The target is dTMP kinase from Glutamicibacter: MTQHNQSALTAPTASTSTHGCLVLLGMDGAGKSTAATALTEQLRAAGYAAVPRANPAGRRWLERYLEGRRSLLPVRWQDAIETSIRALNAVFTWLLAGFFPGWVVSDRHLFCQLALRRVRGLADGPWLEAAARGVLGSARVVVLDVDPFVALARVRARGEDEETLSYLMASRLEYLRLAKAYGWPVIDAGAEPTLVLERLRELMGT

The starting binder is a nanobody, numbered sequentially along its chain: QVQLQESGGGLVQAGGSLRLSCAASGSRISNLVAGWYRQAPGKQREFVAISYGDETLYAGSVKGRFTISRDNAKNTVYLQMNSLEPEDTAVYYCNVLRGRSEYWGQGTQVTVSA

Structure prediction before any mutation:
Amino acid sequence: MTQHNQSALTAPTASTSTHGCLVLLGMDGAGKSTAATALTEQLRAAGYAAVPRANPAGRRWLERYLEGRRSLLPVRWQDAIETSIRALNAVFTWLLAGFFPGWVVSDRHLFCQLALRRVRGLADGPWLEAAARGVLGSARVVVLDVDPFVALARVRARGEDEETLSYLMASRLEYLRLAKAYGWPVIDAGAEPTLVLERLRELMGT
Amino acid sequence: QVQLQESGGGLVQAGGSLRLSCAASGSRISNLVAGWYRQAPGKQREFVAISYGDETLYAGSVKGRFTISRDNAKNTVYLQMNSLEPEDTAVYYCNVLRGRSEYWGQGTQVTVSA
């Protein structure tokens, strides 16, 4: 019964984890973009096909398009534009994950807008969470977590956005609440980078 | 727009207690991040305490002595300050985060005499 036709052409059994989608969530300054880049490079070095994806809200584009007039928009309209942009990006990531014969490593997701609504004091809305679950599909989600003081220092060192401790604390708590509600693993992103990547690879089965 | 009015500051002897109040108007703050910061003369503004939902965070220098709390019916945030030390002397500012915008009160002076 045992087939010894396991030559190099047929012998390496592809892991059930040769393809999939990993979504990284967490507050700004948690190291999502760095981890996504480093993880993609590690996967490629290990022989996997891998591609990174981003899910920006388009705030910089919107500010440029409105020539700095974004603050004149009611917060609900800013949220609507950001939600639309994130939803389109999430749909594209979901479609890519369905066809790509390797790993899609997504930095952020539509769930980020749900967290942002909660921090802003806006209602969740009935469709956003359902849509986020729908475009998540079978993707694996990991929340990267770090001390808000460390996150603040990282964000300010990059100069990308002005963030406050209050915003980072609230954002952190909303991501941790999502992780608890959905059973998503939480990784301490204050740990050594190699340990963070090892945990991510373990969760991916790579 | 959220408007914030602090009250309850004053002069107190070391070891004493004060309760600061921050009354908000223009918007409900019960589901928003609210907190307290302080600025001593010649120093930068520093974090004291934050409340969000049922979670709180305190600066290490005030942990165990200060307590942040809320009264949602009065749309008000409190800072109970116990075991005050001269080093706690500062202007105390209430802070609320709505969206990405921070709103600040004008501050209330707390002076702790030896």
């Amino acid at each position: 019964m045992t087939q010894h036709n396991q030559s190099a052409l047929t012998a390496p059994t592809a892991s059930t984890s040769t393809h999939g989608c990993l979504v990284l969530l967490g507050m700004d300054g948690a190291g999502k973009s760095t981890a996504a880049t480093a993880l993609t490079e590690q996967l490629r070095a290990a022989g996997y096909a891998a591609v990174p994806r981003a899910n920006p809200a388009g705030r910089r584009w919107l500010e440029r398009y409105l020539e700095g007039r974004r603050s004149l928009l009611p917060v609900r309209w800013q949220d609507a534009i950001e939600t639309s942009i994130r939803a389109l990006n999430a749909v594209f990531t979901w479609l890519l994950a369905g066809f790509f014969p390797g790993w899609v490593v997504s930095d952020r997701h539509l769930f980020c807008q749900l967290a942002l609504r909660r921090v802003r004091g806006l209602a969740d809305g009935p469709w956003l969470e359902a849509a986020a679950r729908g475009v998540l599909g079978s993707a694996r989600v990991v929340v990267l977590d770090v001390d808000p003081f460390v996150a603040l220092a990282r964000v300010r060192a990059r100069g990308e956005d002005e963030e406050t401790l209050s915003y980072l604390m609230a954002s952190r708590l909303e991501y941790l609440r999502l992780a608890k509600a959905y059973g998503w693993p939480v990784i301490d992103a204050g740990a050594e980078p190699t340990l963070v990547l090892e945990r991510l690879r373990e969760l991916m089965g790579t | 727009q959220v408007q914030l009015q602090e009250s309850g500051g004053g002069l107190v002897q070391a070891g004493g207690s004060l309760r600061l109040s921050c009354a908000a108007s223009g918007s409900r703050i019960s589901n928003l991040v609210a907190g307290w910061y302080r600025q001593a003369p010649g120093k930068q503004r520093e974090f004291v305490a934050i409340s969000y939902g049922d979670e709180t965070l305190y600066a290490g220098s005030v942990k165990g002595r200060f307590t942040i709390s809320r009264d949602n019916a009065k749309n008000t945030v409190y800072l109970q300050m116990n075991s005050l030390e001269p080093e706690d002397t500062a202007v105390y500012y209430c802070n609320v985060l709505r969206g990405r915008s921070e709103y600040w009160g004008q501050g209330t002076q707390v002076t702790v005499s030896a």

Every structure and outcome here comes from computational prediction, and none is measured in the laboratory.

The first mutant is L32F/L97F. In the binder, L32 of CDR1 grazes target R120 and G121, while L97 of CDR3 packs against target S166 and Y167. Predicted engagement falls sharply relative to the parent sequence, which is retained. No reliable complex emerges; crowding by either ring is plausible, but their effects cannot be separated.

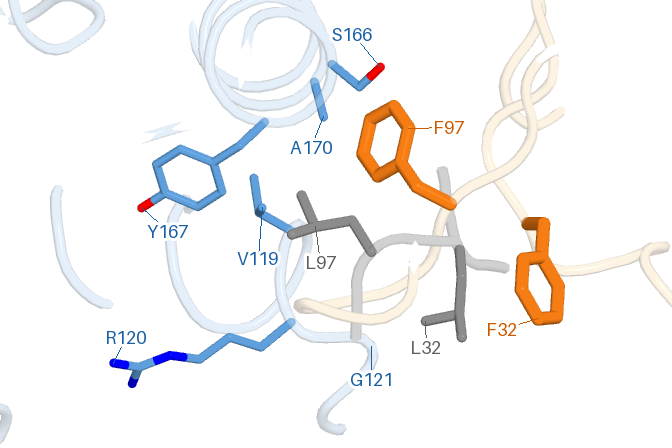
L32F/L97F near target R120, G121, S166 and Y167, with old side chains gray, new ones orange and target residues blue. Each close-up shows one of several predicted models, with close polar atoms joined by dashes; only those that persist from model to model count as bonds in the text.

D54E lengthens a CDR2 aspartate that forms a salt bridge with target R177. Predicted binding is a tie, so D54 stays. The glutamate only brushes R177, suggesting that the bridge contributes little.

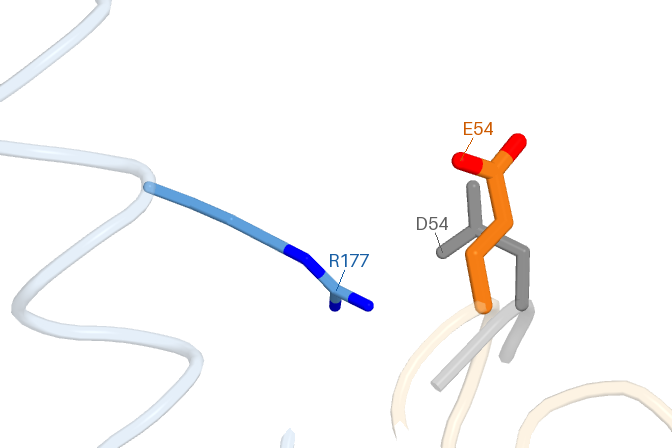
D54E beside target R177.

I50Q replaces a CDR2 residue that rests on target L165, S166 and M169. Predicted affinity goes down, and the edit is dropped. Glutamine keeps only M169, and binder V33 loses target S166. A polar amide probably suits this largely hydrophobic patch less well than isoleucine.

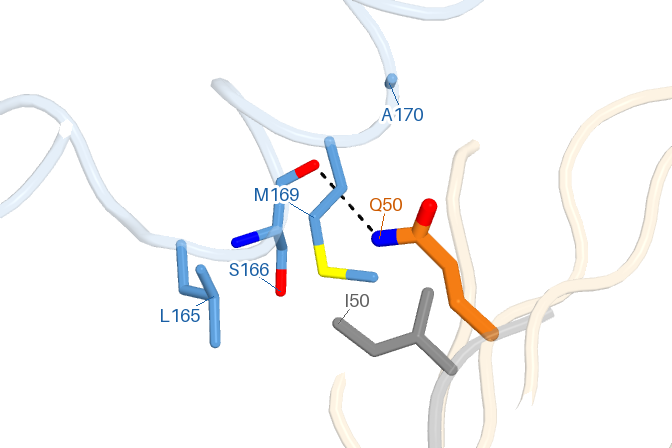
I50Q with target L165, S166 and M169.

N95I/G99A alters CDR3, where N95 hydrogen-bonds to target S166 and G99 lightly touches target R120. Modelled engagement is reduced, and neither edit is kept. A99 packs on target V75 and bonds backbone to backbone with R120, while binder R100 and E102 also gain contacts. I95, however, cannot hydrogen-bond through its side chain and scarcely reaches S166. That loss may outweigh the gains, although neither edit is tested alone.

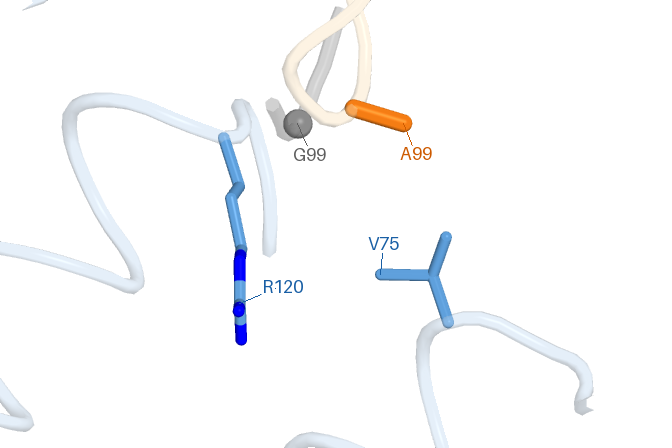
G99A with target V75 and R120.

V33N changes a CDR1 valine lying against target S166 and A170. The parent sequence holds a large predicted advantage and remains. The mutant has no dependable docked arrangement, perhaps because an amide is costly to bury against this helix face.

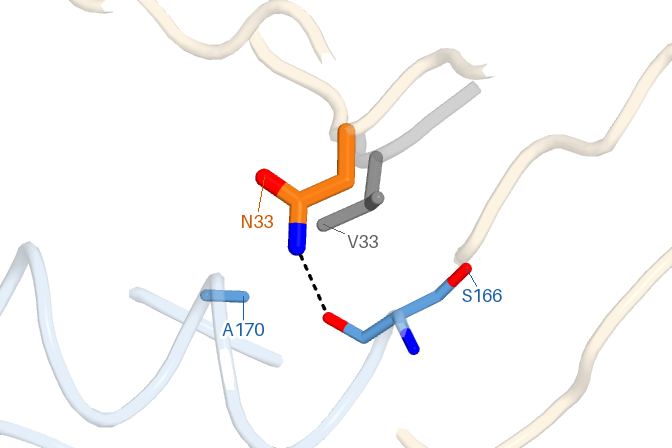
V33N with target S166 and A170.

R100I removes a CDR3 positive charge close to the like charges of target R59 and R120. Predicted affinity is flat, and arginine stays. Isoleucine packs on R120, and binder E102 gains a hydrogen bond to target T164. Relieving the apparent repulsion seems to bring no net benefit.

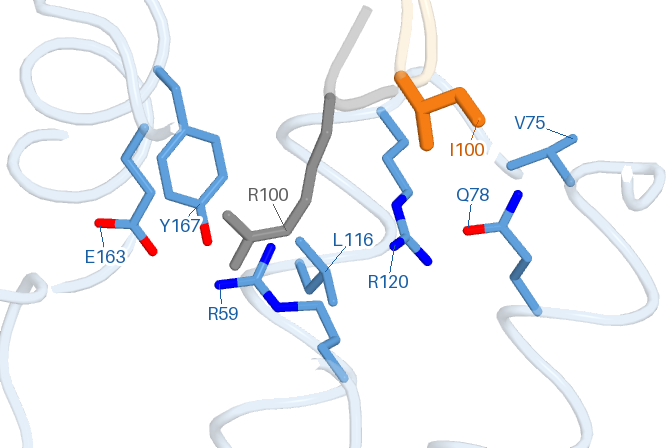
R100I among target R59, Q78 and R120.

Y52A truncates a CDR2 tyrosine that packs on target A170, L173 and E174 and hydrogen-bonds to E174 and the R118 backbone. Predicted engagement is greatly reduced, so tyrosine is retained. The alanine mutant cannot be placed with confidence. The tyrosine probably acts as an anchor, combining a broad packing surface with a bonding hydroxyl.

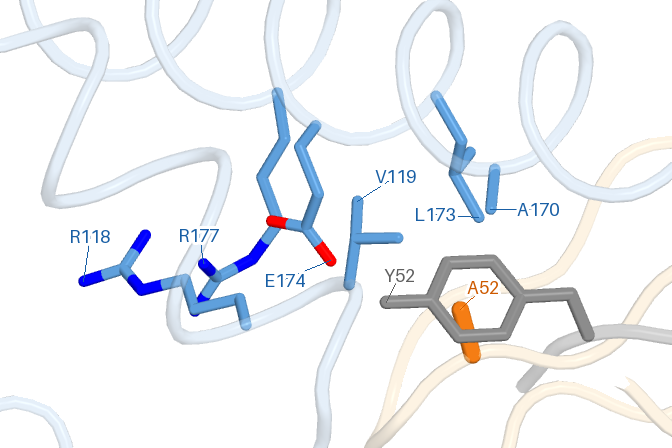
Y52A with target R118, A170, L173 and E174.

T56I edits a CDR2 threonine in marginal contact with target M169. Predicted binding favors the parent sequence, which stands. Isoleucine makes no persistent target contact, and so small a change at the interface does not explain the decline.

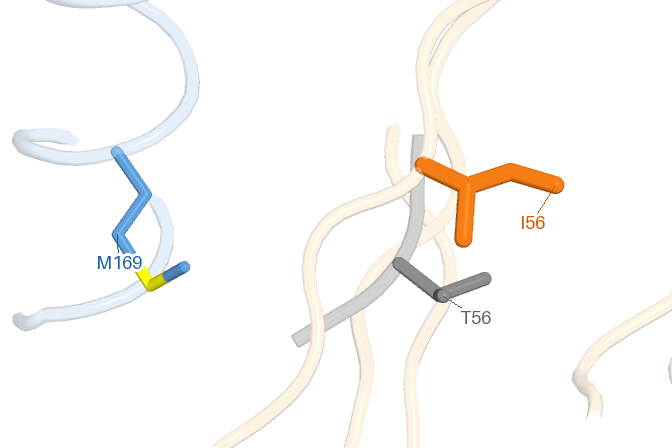
T56I near target M169.

R98K exchanges a CDR3 arginine that skims target R120. Predicted affinity rises, and this mutant becomes the parent sequence. Lysine touches R120 just as lightly. Binder E102 gains a hydrogen bond to target T164, but that bond also appears in earlier mutants that do not improve, so the contacts leave the gain unexplained.

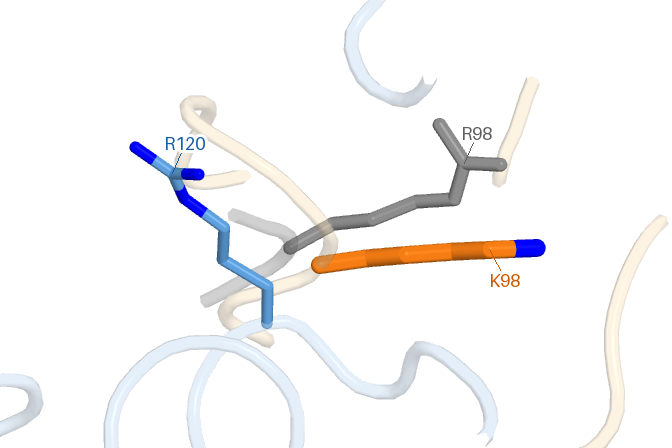
R98K beside target R120.

K98E reverses the charge of that lysine at the fringe of target R120. Modelled engagement is comparable, and K98 remains. Glutamate still makes only glancing contact, while binder E102 adds a hydrogen bond to target S166. Charge pairing with R120 appears unimportant at this position.

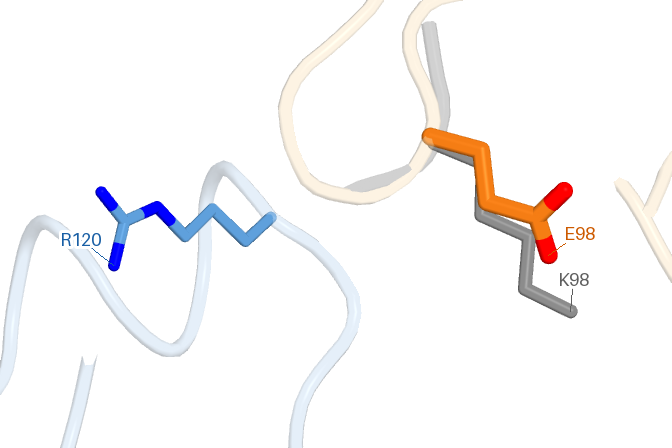
K98E beside target R120.

E55W/L57F places aromatic rings in CDR2, where E55 packs on target L173 and L57 now covers target P148, F149 and M169. Predicted binding is level with the parent sequence, and neither edit is adopted. W55 reaches both L173 and R177 of the target, but F57 keeps only M169. Binder Y52 bonds to the target R118 backbone, while binder I50 and R100 lose packing contacts. The gains and losses may cancel.

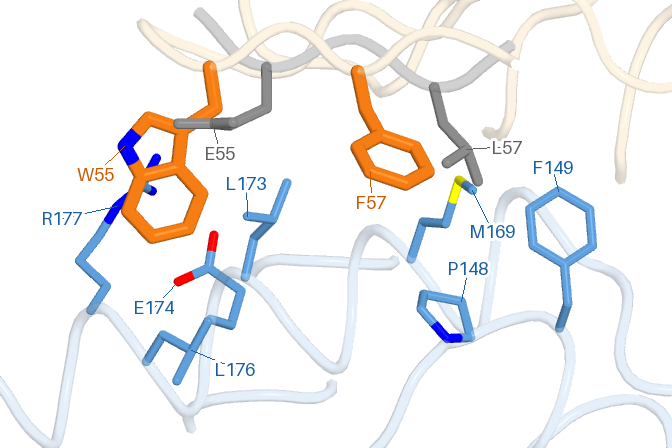
E55W/L57F with target P148, F149, M169, L173 and R177.

G53E/K98D introduces acids at CDR2 G53, which grazes target R177, and at K98, which grazes target R120. Predicted affinity drops, and both are discarded. E53 forms a salt bridge with R177 but sits near the like charge of target E174. D98 has no lasting contact, and its neighbors G99 and R100 lose hydrogen bonds to the backbone of target R120 and L73, respectively. Either repulsion or a disturbed CDR3 could be responsible.

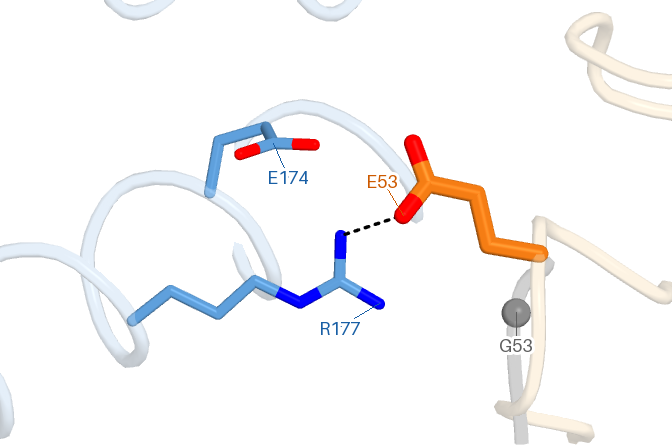
G53E with target E174 and R177.

V33A/E55L shrinks the valine on target S166 and A170 and removes the charge lying on target L173. Predicted engagement improves, and both edits enter the parent sequence. A33 only just meets A170, while L55 packs on L173. Contacts shift nearby: binder F47, for example, gains target M169, and binder I50 loses target L165. Leucine is a natural partner for L173, and alanine stays nonpolar where asparagine did not, but neither edit can be credited individually.

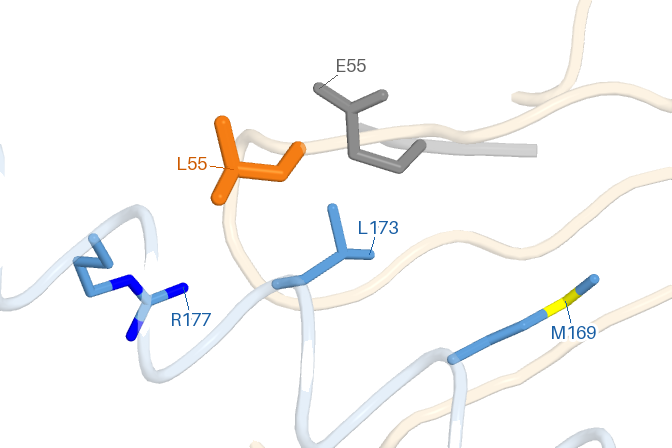
E55L with target M169, L173 and R177.

L97I changes the branching of the CDR3 leucine on target S166 and Y167. Neither sequence has a predicted binding advantage, so leucine stays. Isoleucine holds the same contacts, suggesting that either aliphatic shape fits.

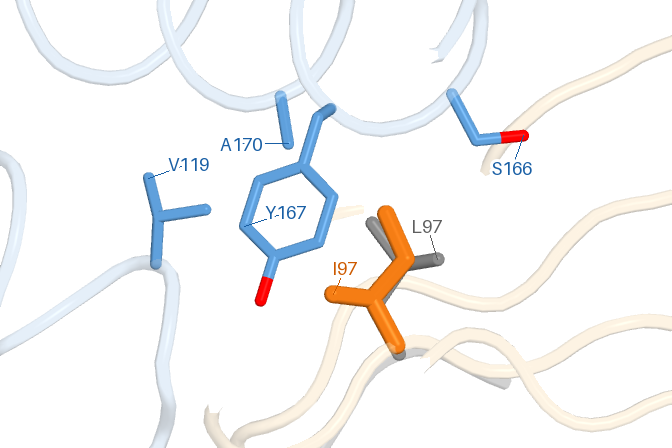
L97I with target S166 and Y167.

N31T replaces a CDR1 asparagine that hydrogen-bonds to the backbone of target G121. Predicted affinity is essentially unchanged, and N31 is kept. Threonine loses the bond and merely brushes target R118, so the bond appears dispensable.

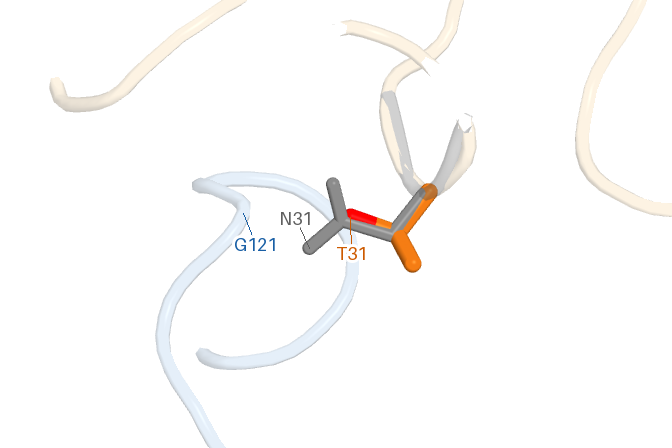
N31T near target G121.

R100Y/E102Q alters two CDR3 charges. By now R100 packs on target S71 and V75 and hydrogen-bonds to Q78 and the backbone of S71 and L73; E102 packs on target T164 and bonds to it and S166. Modelled engagement is reduced, and the parent sequence is retained. Y100 lies against target V75, Q78, E82 and R120, bonding to the latter two, while Q102 keeps only T164. The new contacts may not repay the lost bonds, though the responsible edit is unresolved.

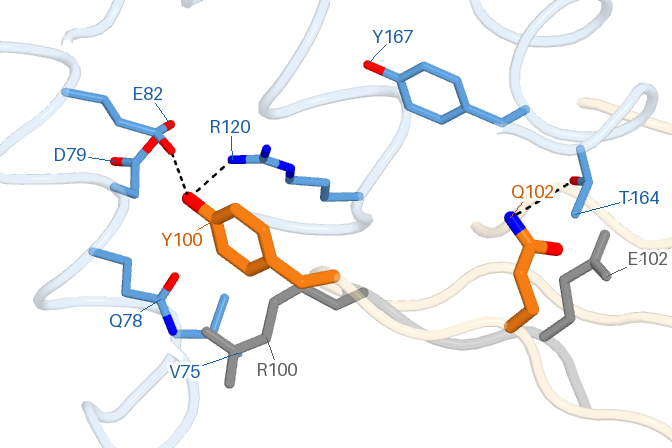
R100Y/E102Q with target V75, Q78, E82, R120 and T164.

G53F adds a ring at the CDR2 glycine that faintly contacts target R177. Predicted binding favors the mutant, which is carried forward. F53 packs on R177, although binder Y52 loses target V119 and binder E102 loses its bond to target S166. An aromatic face can lie along an arginine without bringing negative charge near target E174, which may explain the gain.

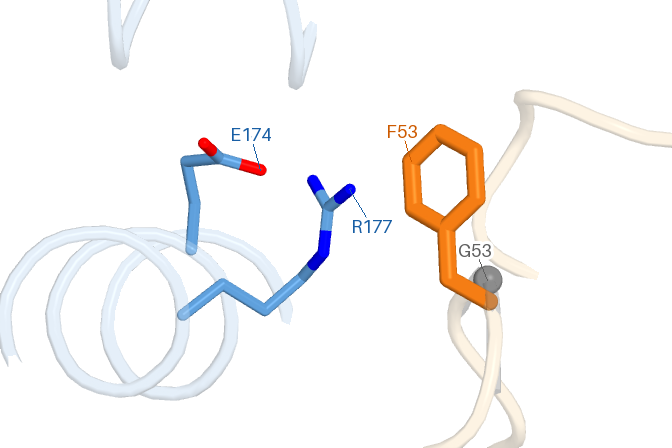
G53F with target E174 and R177.

The best design carries V33A/G53F/E55L/R98K, with a confidently modelled interface and far better predicted binding than the starting nanobody: QVQLQESGGGLVQAGGSLRLSCAASGSRISNLAAGWYRQAPGKQREFVAISYFDLTLYAGSVKGRFTISRDNAKNTVYLQMNSLEPEDTAVYYCNVLKGRSEYWGQGTQVTVSA

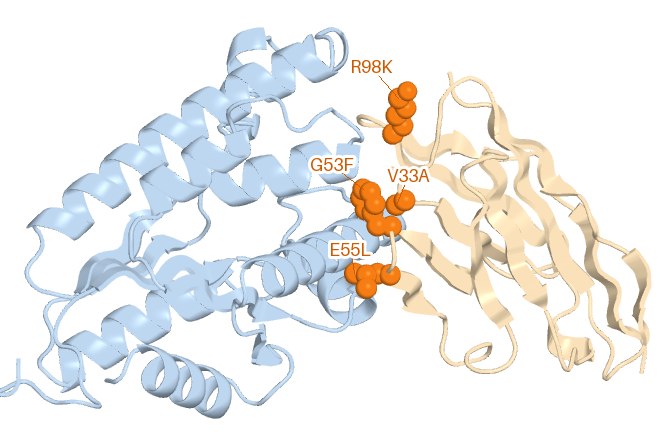
The whole final complex, with the target pale blue, the binder pale orange and side chains that differ from the start as orange spheres.

The predictions favor a binder that covers the target helix from L165 to R177 with mostly nonpolar side chains. Binder Y52 is the clearest anchor, packing on target L173, E174 and R177 and hydrogen-bonding to E174. Around it, the favored arrangement has an aromatic residue at binder position 53 against R177, leucines at 55 and 57 over L173, and hydrophobic residues at 47 and 50 on M169. Binder position 33 appears to need a small nonpolar side chain.

Toward the other end of that helix, binder Y37 and N95 supply hydrogen bonds to target S166, and leucine or isoleucine at 97 covers S166 and Y167. Binder G99 bonds to the backbone of target R120, R100 reaches target S71, L73 and Q78, and E102 holds target T164. At binder position 98, lysine is preferred to arginine, with glutamate comparable to lysine.

The predictions disfavor truncating binder Y52, placing polar amides at 33 or 50, and putting isoleucine at 56. L32F/L97F, N95I/G99A, G53E/K98D and R100Y/E102Q are disfavored as pairs, with the individual contributions unknown. Around target R177, they give more support to nonpolar packing than to salt bridges.